Engineer: The target is a phage tail assembly protein from Nitrobacteraceae, possibly one domain of it: MTGPVMEVQLTQPVNIDGVAYDKLAVASLDAIARFNTAGPERVLLSMSRVFGVPRRVIRHLTNEDTQRAGDLIVQFLNDAARASRQFEI

The starting antibody Fv is: VH: QVQLVQSGAEVRKPGASVTVSCKTSGYTFTVYFIVWVRQAPGQGLEWMGVIGPNNGNTYFAQKFKGRVTLTRDTSTSTVFMELSSLRSDDTAIYYCARELLIFLRGGVYQVIVFWGQGTLVTVSS VL: DIVMTQSPLSLPVTPGEAASISCRSSQSVVSSSGHNYLDWYLQKPGQSPQLLIYLASKRFTGVPHRFSGSGSGTEFTLKISRVEAEDVGVYYCMQAIGNDTFGQGTKVEIK

The two are predicted to dock like this:
Amino acid sequence: MTGPVMEVQLTQPVNIDGVAYDKLAVASLDAIARFNTAGPERVLLSMSRVFGVPRRVIRHLTNEDTQRAGDLIVQFLNDAARASRQFEI
Amino acid sequence: QVQLVQSGAEVRKPGASVTVSCKTSGYTFTVYFIVWVRQAPGQGLEWMGVIGPNNGNTYFAQKFKGRVTLTRDTSTSTVFMELSSLRSDDTAIYYCARELLIFLRGGVYQVIVFWGQGTLVTVSS
Amino acid sequence: DIVMTQSPLSLPVTPGEAASISCRSSQSVVSSSGHNYLDWYLQKPGQSPQLLIYLASKRFTGVPHRFSGSGSGTEFTLKISRVEAEDVGVYYCMQAIGNDTFGQGTKVEIK
């Protein structure tokens, strides 16, 4: 059984300024709702806000870990959007 | 590349049940909803329901509530549609399909883009 | 469930002529953010359906510019400015404000 996943374990941990990041956890649902896809800088900033980490952490993710983090955000948005349709009745 | 491959054609008698499988590949299975749509011979498209593979949540057209069951197996990236108490007018091609997300200001919009090949289910005495 | 009504149900056309298909919903398909949650699909003979237009007026990737969608609220129109032989098939509108529902379909064929 799988429930909603609120964090991503990184396959390649990131170390920025002596701080190690071995996972990304959702820190702001509001940031997910306001996610901005208008260009790579805006995507990077949006991800930083969702996970509550410095932009440099997001910039240093591998492509795989970036995709996994993006999948978490998309999954959350899909679940929320489908559920909200039930309130339009 | 996203692919949805459905199980083969089925023949059933009225009153029986049928299960159609939809095996997905080319994307992270748990992320996107899978829609089921059917089409009787010479007729239009009929939306049946949808399942979220992450949590198994389902939503159904009113017509099919109580007769249709949607389940998934995350270990095989497969969705299953079971239709029970079959009648001759359930004869149709049954499609699974995956949605694509469109990002909007203030939310997302889901459109149906990736379709399986369809599965003919024939119900006859 | 929201009922979608298309007209005409059959539309014979001569290649190069324009075609117009209407779709009406039993209730508004406008979201709280002001978007019209109305899509158009084409099912060519022997094929799975394909998306043409989403959000009433936006063309999906790869869709020729001869296809255009318009309308708002409860009334919508799909236009094909110059029908080509490859455009034959059945056109469906679909609302996505609640659980999805398709219109009955409009069969476009060459006469």

Where do they meet?

Analyst: Mainly along the target's helical stretch from Asp71 to Glu88. Heavy Phe33 rests against Asn78, Asp79 and Arg82, heavy Glu99 pairs with Arg82, and light CDR3 holds Arg85. Antibody residues are marked heavy or light and numbered sequentially along each chain; the rest are the target's. All structures and binding outcomes here are computed, not measured.

Engineer: What does heavy Thr28Lys/Phe33Tyr/Glu99Lys/Gln110Trp do?

Analyst: It is a far poorer predicted binder, with no reliable pose. Lysine at heavy 99 would replace a salt bridge to Arg82 with repulsion, and tryptophan probably disrupts heavy Gln110's hydrogen bonds to Asn78, Arg82 and Arg85. No single mutation is isolated.

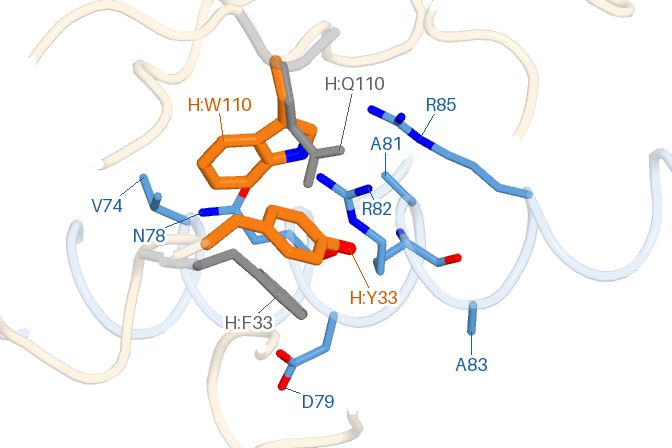
Heavy Gln110Trp/Phe33Tyr overlaid on the starting pose near Asn78, Asp79, Arg82 and Arg85, with old side chains gray, new ones orange and target residues blue. Throughout, dashed lines are the polar contacts of just the one model drawn; the discussion ignores those that don't recur across predictions.

Engineer: And light Ser33Lys/Ile97Leu?

Analyst: This is a better predicted binder and becomes the template, the design carried forward. In CDR3, light Leu97 keeps the packing against Glu88 and also reaches Ile89. Light Ser32 gains a backbone hydrogen bond to Glu88, while light Asn99 loses its bond to Gln86. Light 33 makes no steady contact either way, but may still contribute.

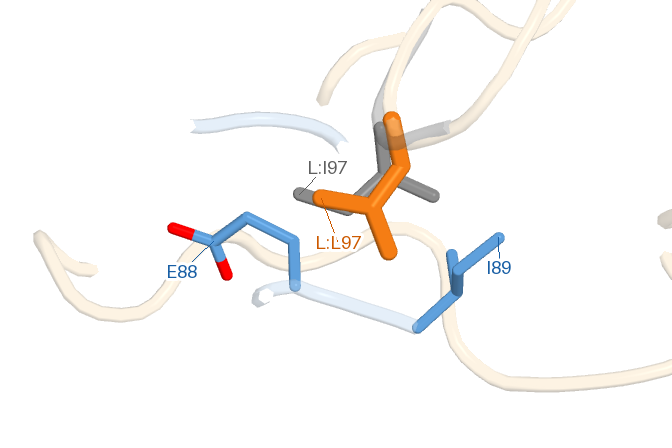
Light Ile97Leu beside Glu88 and Ile89.

Engineer: What about heavy Thr28Trp/Asn55Ser/Tyr59Asp with light Ser32Glu?

Analyst: A much poorer predicted binder results, its placement uncertain. Heavy Thr28 normally hydrogen-bonds to Asp71, heavy Tyr59 lies against Arg82 and Gln86, and light Ser32 bonds to Glu88, which a glutamate could repel. Disturbing any of these might matter.

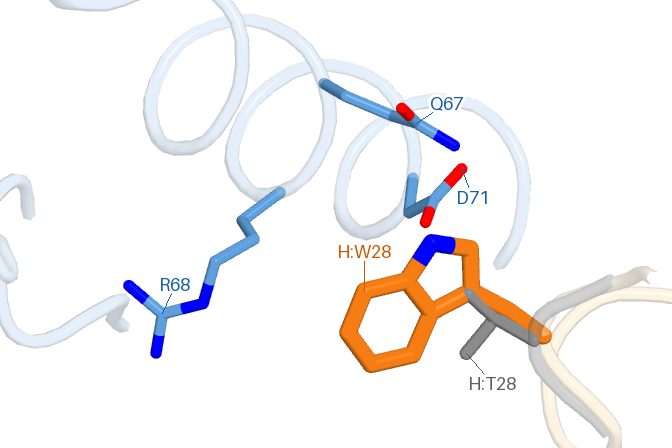
Heavy Thr28Trp overlaid on the template's pose near Gln67, Arg68 and Asp71.

Engineer: Heavy Tyr32Thr alone, in CDR1?

Analyst: That makes a far poorer predicted binder. The ring covers Val74, whereas threonine only grazes Asn78, and heavy Thr30 loses its hydrogen bond to Gln75. Tyrosine probably both buries hydrophobic surface and braces the loop.

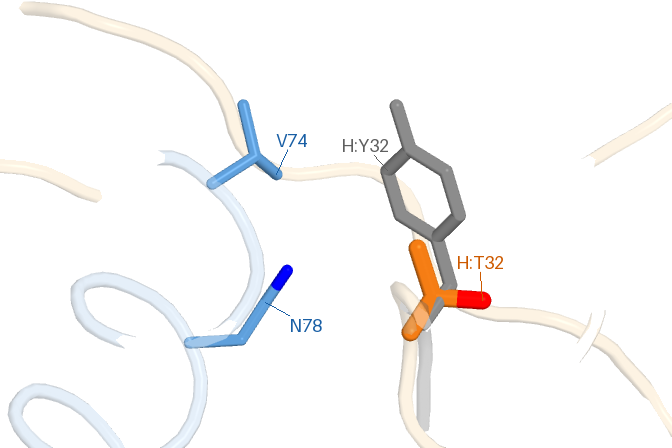
Heavy Tyr32Thr with Val74 and Asn78.

Engineer: How does heavy Asn55His, in CDR2, fare?

Analyst: Predicted binding is about the same, so the template stays. Histidine trades a faint contact with Asp79 for packing against Pro4, while heavy Asn54 loses a hydrogen bond to Gln75. These may cancel.

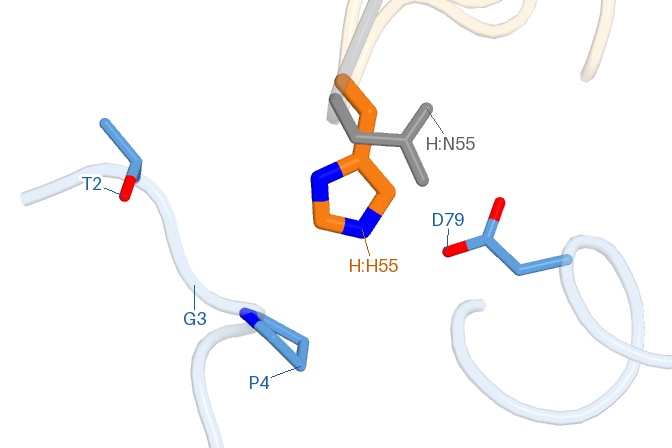
Heavy Asn55His near Pro4 and Asp79.

Engineer: And heavy Phe33Tyr by itself?

Analyst: It is a better predicted binder, and the new template. This CDR1 ring still sits against Asn78, Asp79 and Arg82, and its added hydroxyl hydrogen-bonds to Asp79, the likely source of the gain. The first variant's decline therefore probably comes from its other mutations.

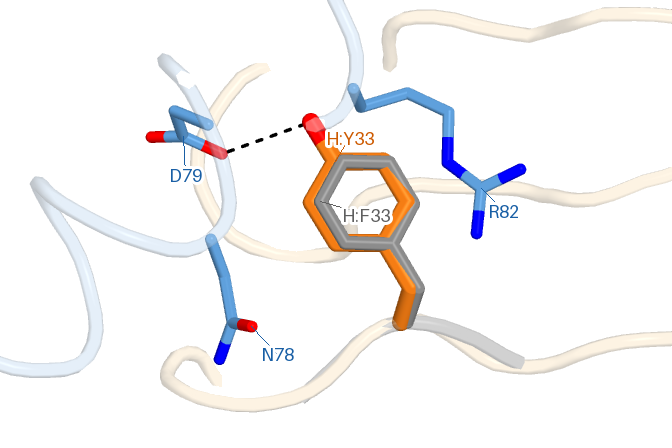
Heavy Phe33Tyr against Asn78, Asp79 and Arg82.

Engineer: What of heavy Tyr33Leu with light Asp100Gly?

Analyst: The pair gives a far poorer predicted binder with no dependable pose. Leucine lacks the flat ring and the hydroxyl that reaches Asp79, and glycine removes a salt bridge to Arg85. Their effects cannot be separated.

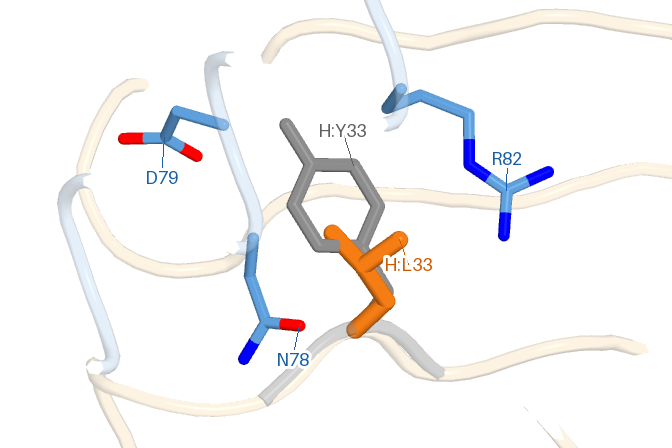
Heavy Tyr33Leu overlaid on the template's pose near Asn78, Asp79 and Arg82.

Engineer: Heavy Leu100Asp/Val108Thr with light Tyr37Arg/Asp100Ser?

Analyst: This variant is a better predicted binder, and all four mutations enter the template. Heavy Thr108 touches Leu77 as valine does, and heavy 100 still has no steady contact. Light Ser100 holds Arg85 by a hydrogen bond instead of a salt bridge, while light 37, previously out of contact, brings positive charge near that arginine. These contacts do not explain the gain.

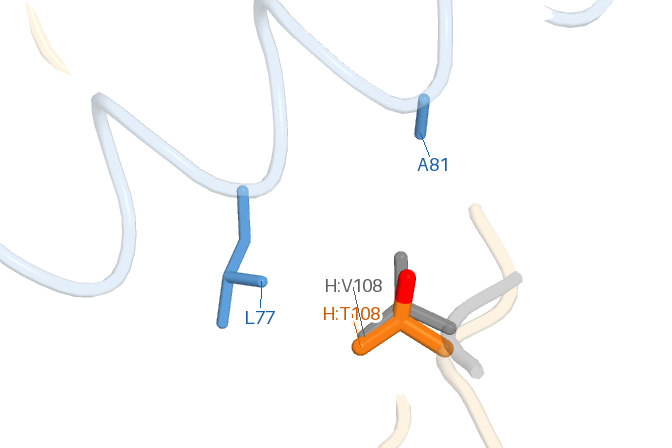
Heavy Val108Thr beside Leu77 and Ala81.

Engineer: What happens with heavy Tyr33Ser/Leu101Ile?

Analyst: It is a much poorer predicted binder and cannot be placed confidently. Serine gives up the ring's broad packing, and isoleucine, branching nearer the backbone, may fit less well where heavy Leu101 meets Val74, Leu77 and Asn78. Either could be responsible.

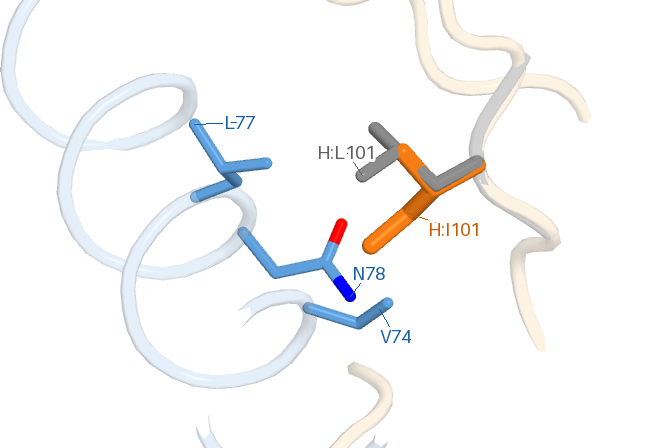
Heavy Leu101Ile overlaid on the template's pose near Val74, Leu77 and Asn78.

Engineer: And heavy Tyr32Val/Tyr59Trp/Phe103Trp/Gln110Ser?

Analyst: Together they make a far poorer predicted binder, and the pose shifts. The tryptophans keep the existing partners: Arg82 and Gln86 for heavy 59, and Phe35, Thr37 and Leu77 for heavy 103. But heavy Val32 leaves Val74, heavy Ser110 bonds only to Asn78, and heavy Leu101 loses Leu77 and Asn78. The shortened side chains are the likelier causes.

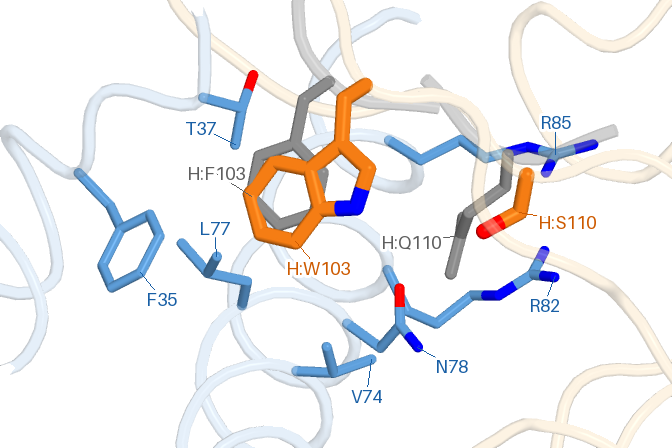
Heavy Phe103Trp/Gln110Ser with Phe35, Thr37, Leu77, Asn78, Arg82 and Arg85.

Engineer: Heavy Asp100Asn, in CDR3?

Analyst: It is a comparable predicted binder and is not kept. Neither residue steadily touches the target, and negative charge here appears unnecessary.

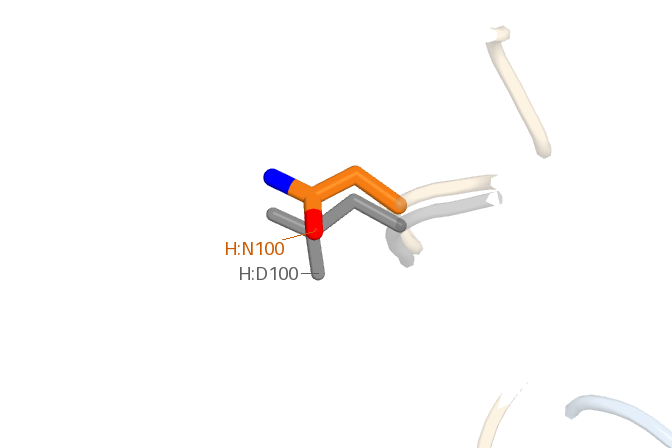
Heavy Asp100Asn, with no target residue close enough to draw.

Engineer: How about heavy Tyr33Arg/Phe103Tyr with light Ala96Val/Gly98Leu?

Analyst: That is a far poorer predicted binder, lacking a trustworthy pose. Arginine would replace the ring beside Arg82 with a like charge, and heavy 103 adds a hydroxyl by a largely hydrophobic patch. Bulk at light 96 and 98 could distort their backbone hydrogen bonds to Arg85. The cause remains unresolved.

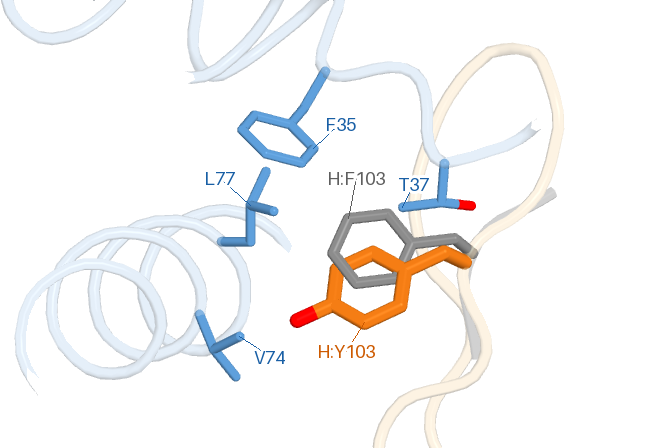
Heavy Phe103Tyr overlaid on the template's pose near Phe35, Thr37 and Leu77.

Engineer: What does heavy Tyr59Phe do in CDR2?

Analyst: Predicted binding hardly changes, and the template keeps tyrosine. Both rings lie against Arg82 and Gln86, so this hydroxyl seems dispensable.

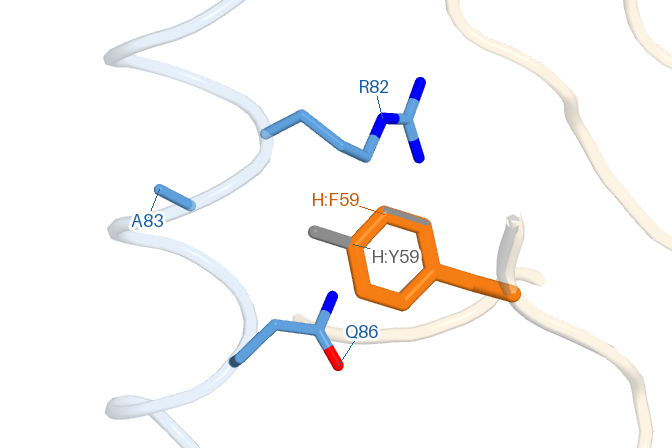
Heavy Tyr59Phe beside Arg82, Ala83 and Gln86.

Engineer: Heavy Asn54Asp with light Ser31Gly?

Analyst: The result is a similar predicted binder, so neither is adopted. Heavy Asp54 keeps its contacts with Gln75 but swaps a hydrogen bond to Asp79 for a nearby like charge. Light 31 only brushes Glu88 either way. The contacts leave this tolerance unexplained.

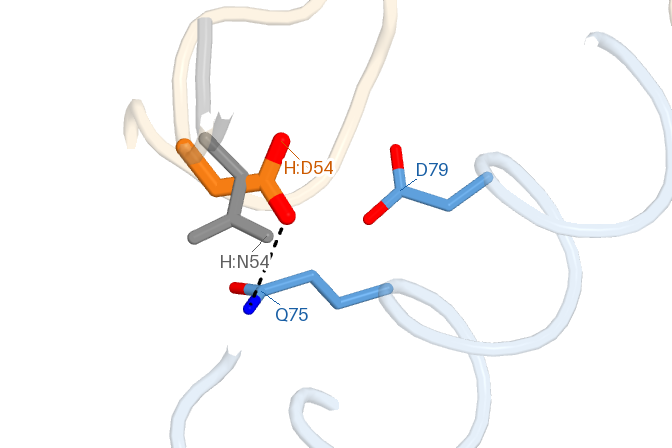
Heavy Asn54Asp near Gln75 and Asp79.

Engineer: And heavy Glu99Tyr, in CDR3?

Analyst: This single mutation yields a far poorer predicted binder with no convincing pose. A neutral ring cannot form the salt bridge to Arg82, and its bulk may also crowd the site.

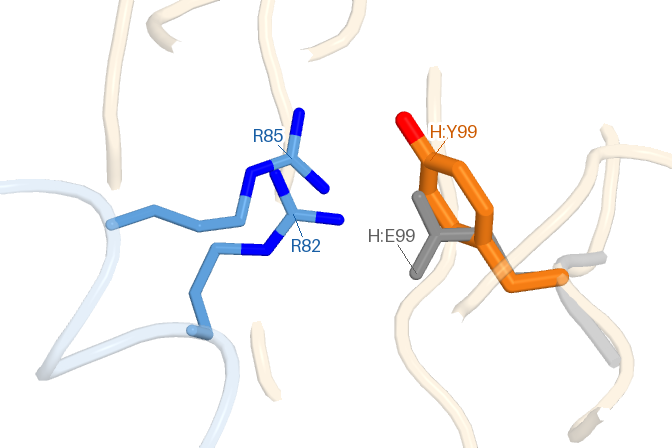
Heavy Glu99Tyr overlaid on the template's pose near Arg82 and Arg85.

Engineer: What about heavy Pro53Ala/Asp100Leu with light Arg37Tyr/Leu97Ile?

Analyst: It is a poorer predicted binder, so the template stands. Light Tyr37 removes the like charge near Arg85, light Ile97 still meets Glu88, and neither heavy position has steady contact before or after. The contacts offer no explanation, though loop shape might be involved.

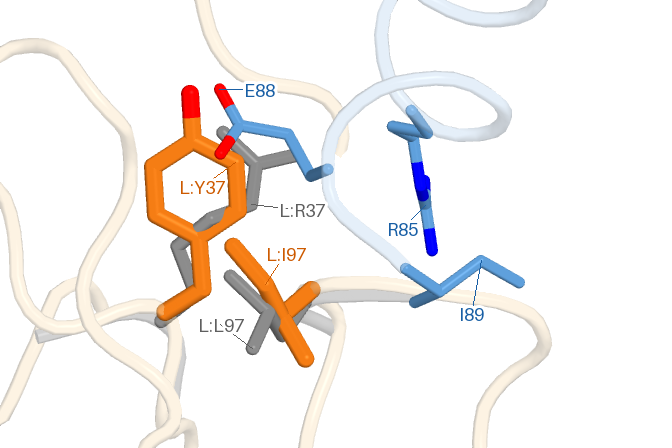
Light Leu97Ile/Arg37Tyr with Arg85, Glu88 and Ile89.

Engineer: Which design comes out best overall?

Analyst: The one carrying heavy Phe33Tyr/Leu100Asp/Val108Thr and light Ser33Lys/Tyr37Arg/Ile97Leu/Asp100Ser, a far better predicted binder than the start, with a confidently modelled interface: VH: QVQLVQSGAEVRKPGASVTVSCKTSGYTFTVYYIVWVRQAPGQGLEWMGVIGPNNGNTYFAQKFKGRVTLTRDTSTSTVFMELSSLRSDDTAIYYCAREDLIFLRGGTYQVIVFWGQGTLVTVSS VL: DIVMTQSPLSLPVTPGEAASISCRSSQSVVSSKGHNRLDWYLQKPGQSPQLLIYLASKRFTGVPHRFSGSGSGTEFTLKISRVEAEDVGVYYCMQALGNSTFGQGTKVEIK

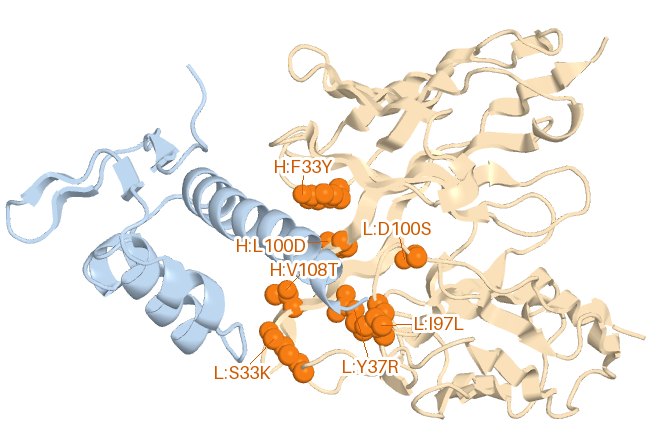
The whole final complex, target pale blue and binder pale orange, with side chains that differ from the start as orange spheres.

Engineer: What does this target want from a binder?

Analyst: The predictions favor aromatic rings along the helix and an acid facing Arg82. The clearest support is for heavy Tyr32 over Val74, heavy Tyr33 bonding to Asp79, and heavy Glu99 pairing with Arg82.

Combined mutations suggest, less firmly, keeping heavy Gln110's long polar side chain, hydrophobic heavy Leu101 and Phe103 around Leu77, light Leu97 against Glu88, and small residues at light 96 and 98 beside Arg85. Serine can serve at light 100, tyrosine or phenylalanine suits heavy 59, and heavy 54, 55 and 100 tolerate some variation. The predictions argue against shrinking the heavy CDR1 aromatics or putting bulk or positive charge at heavy 99.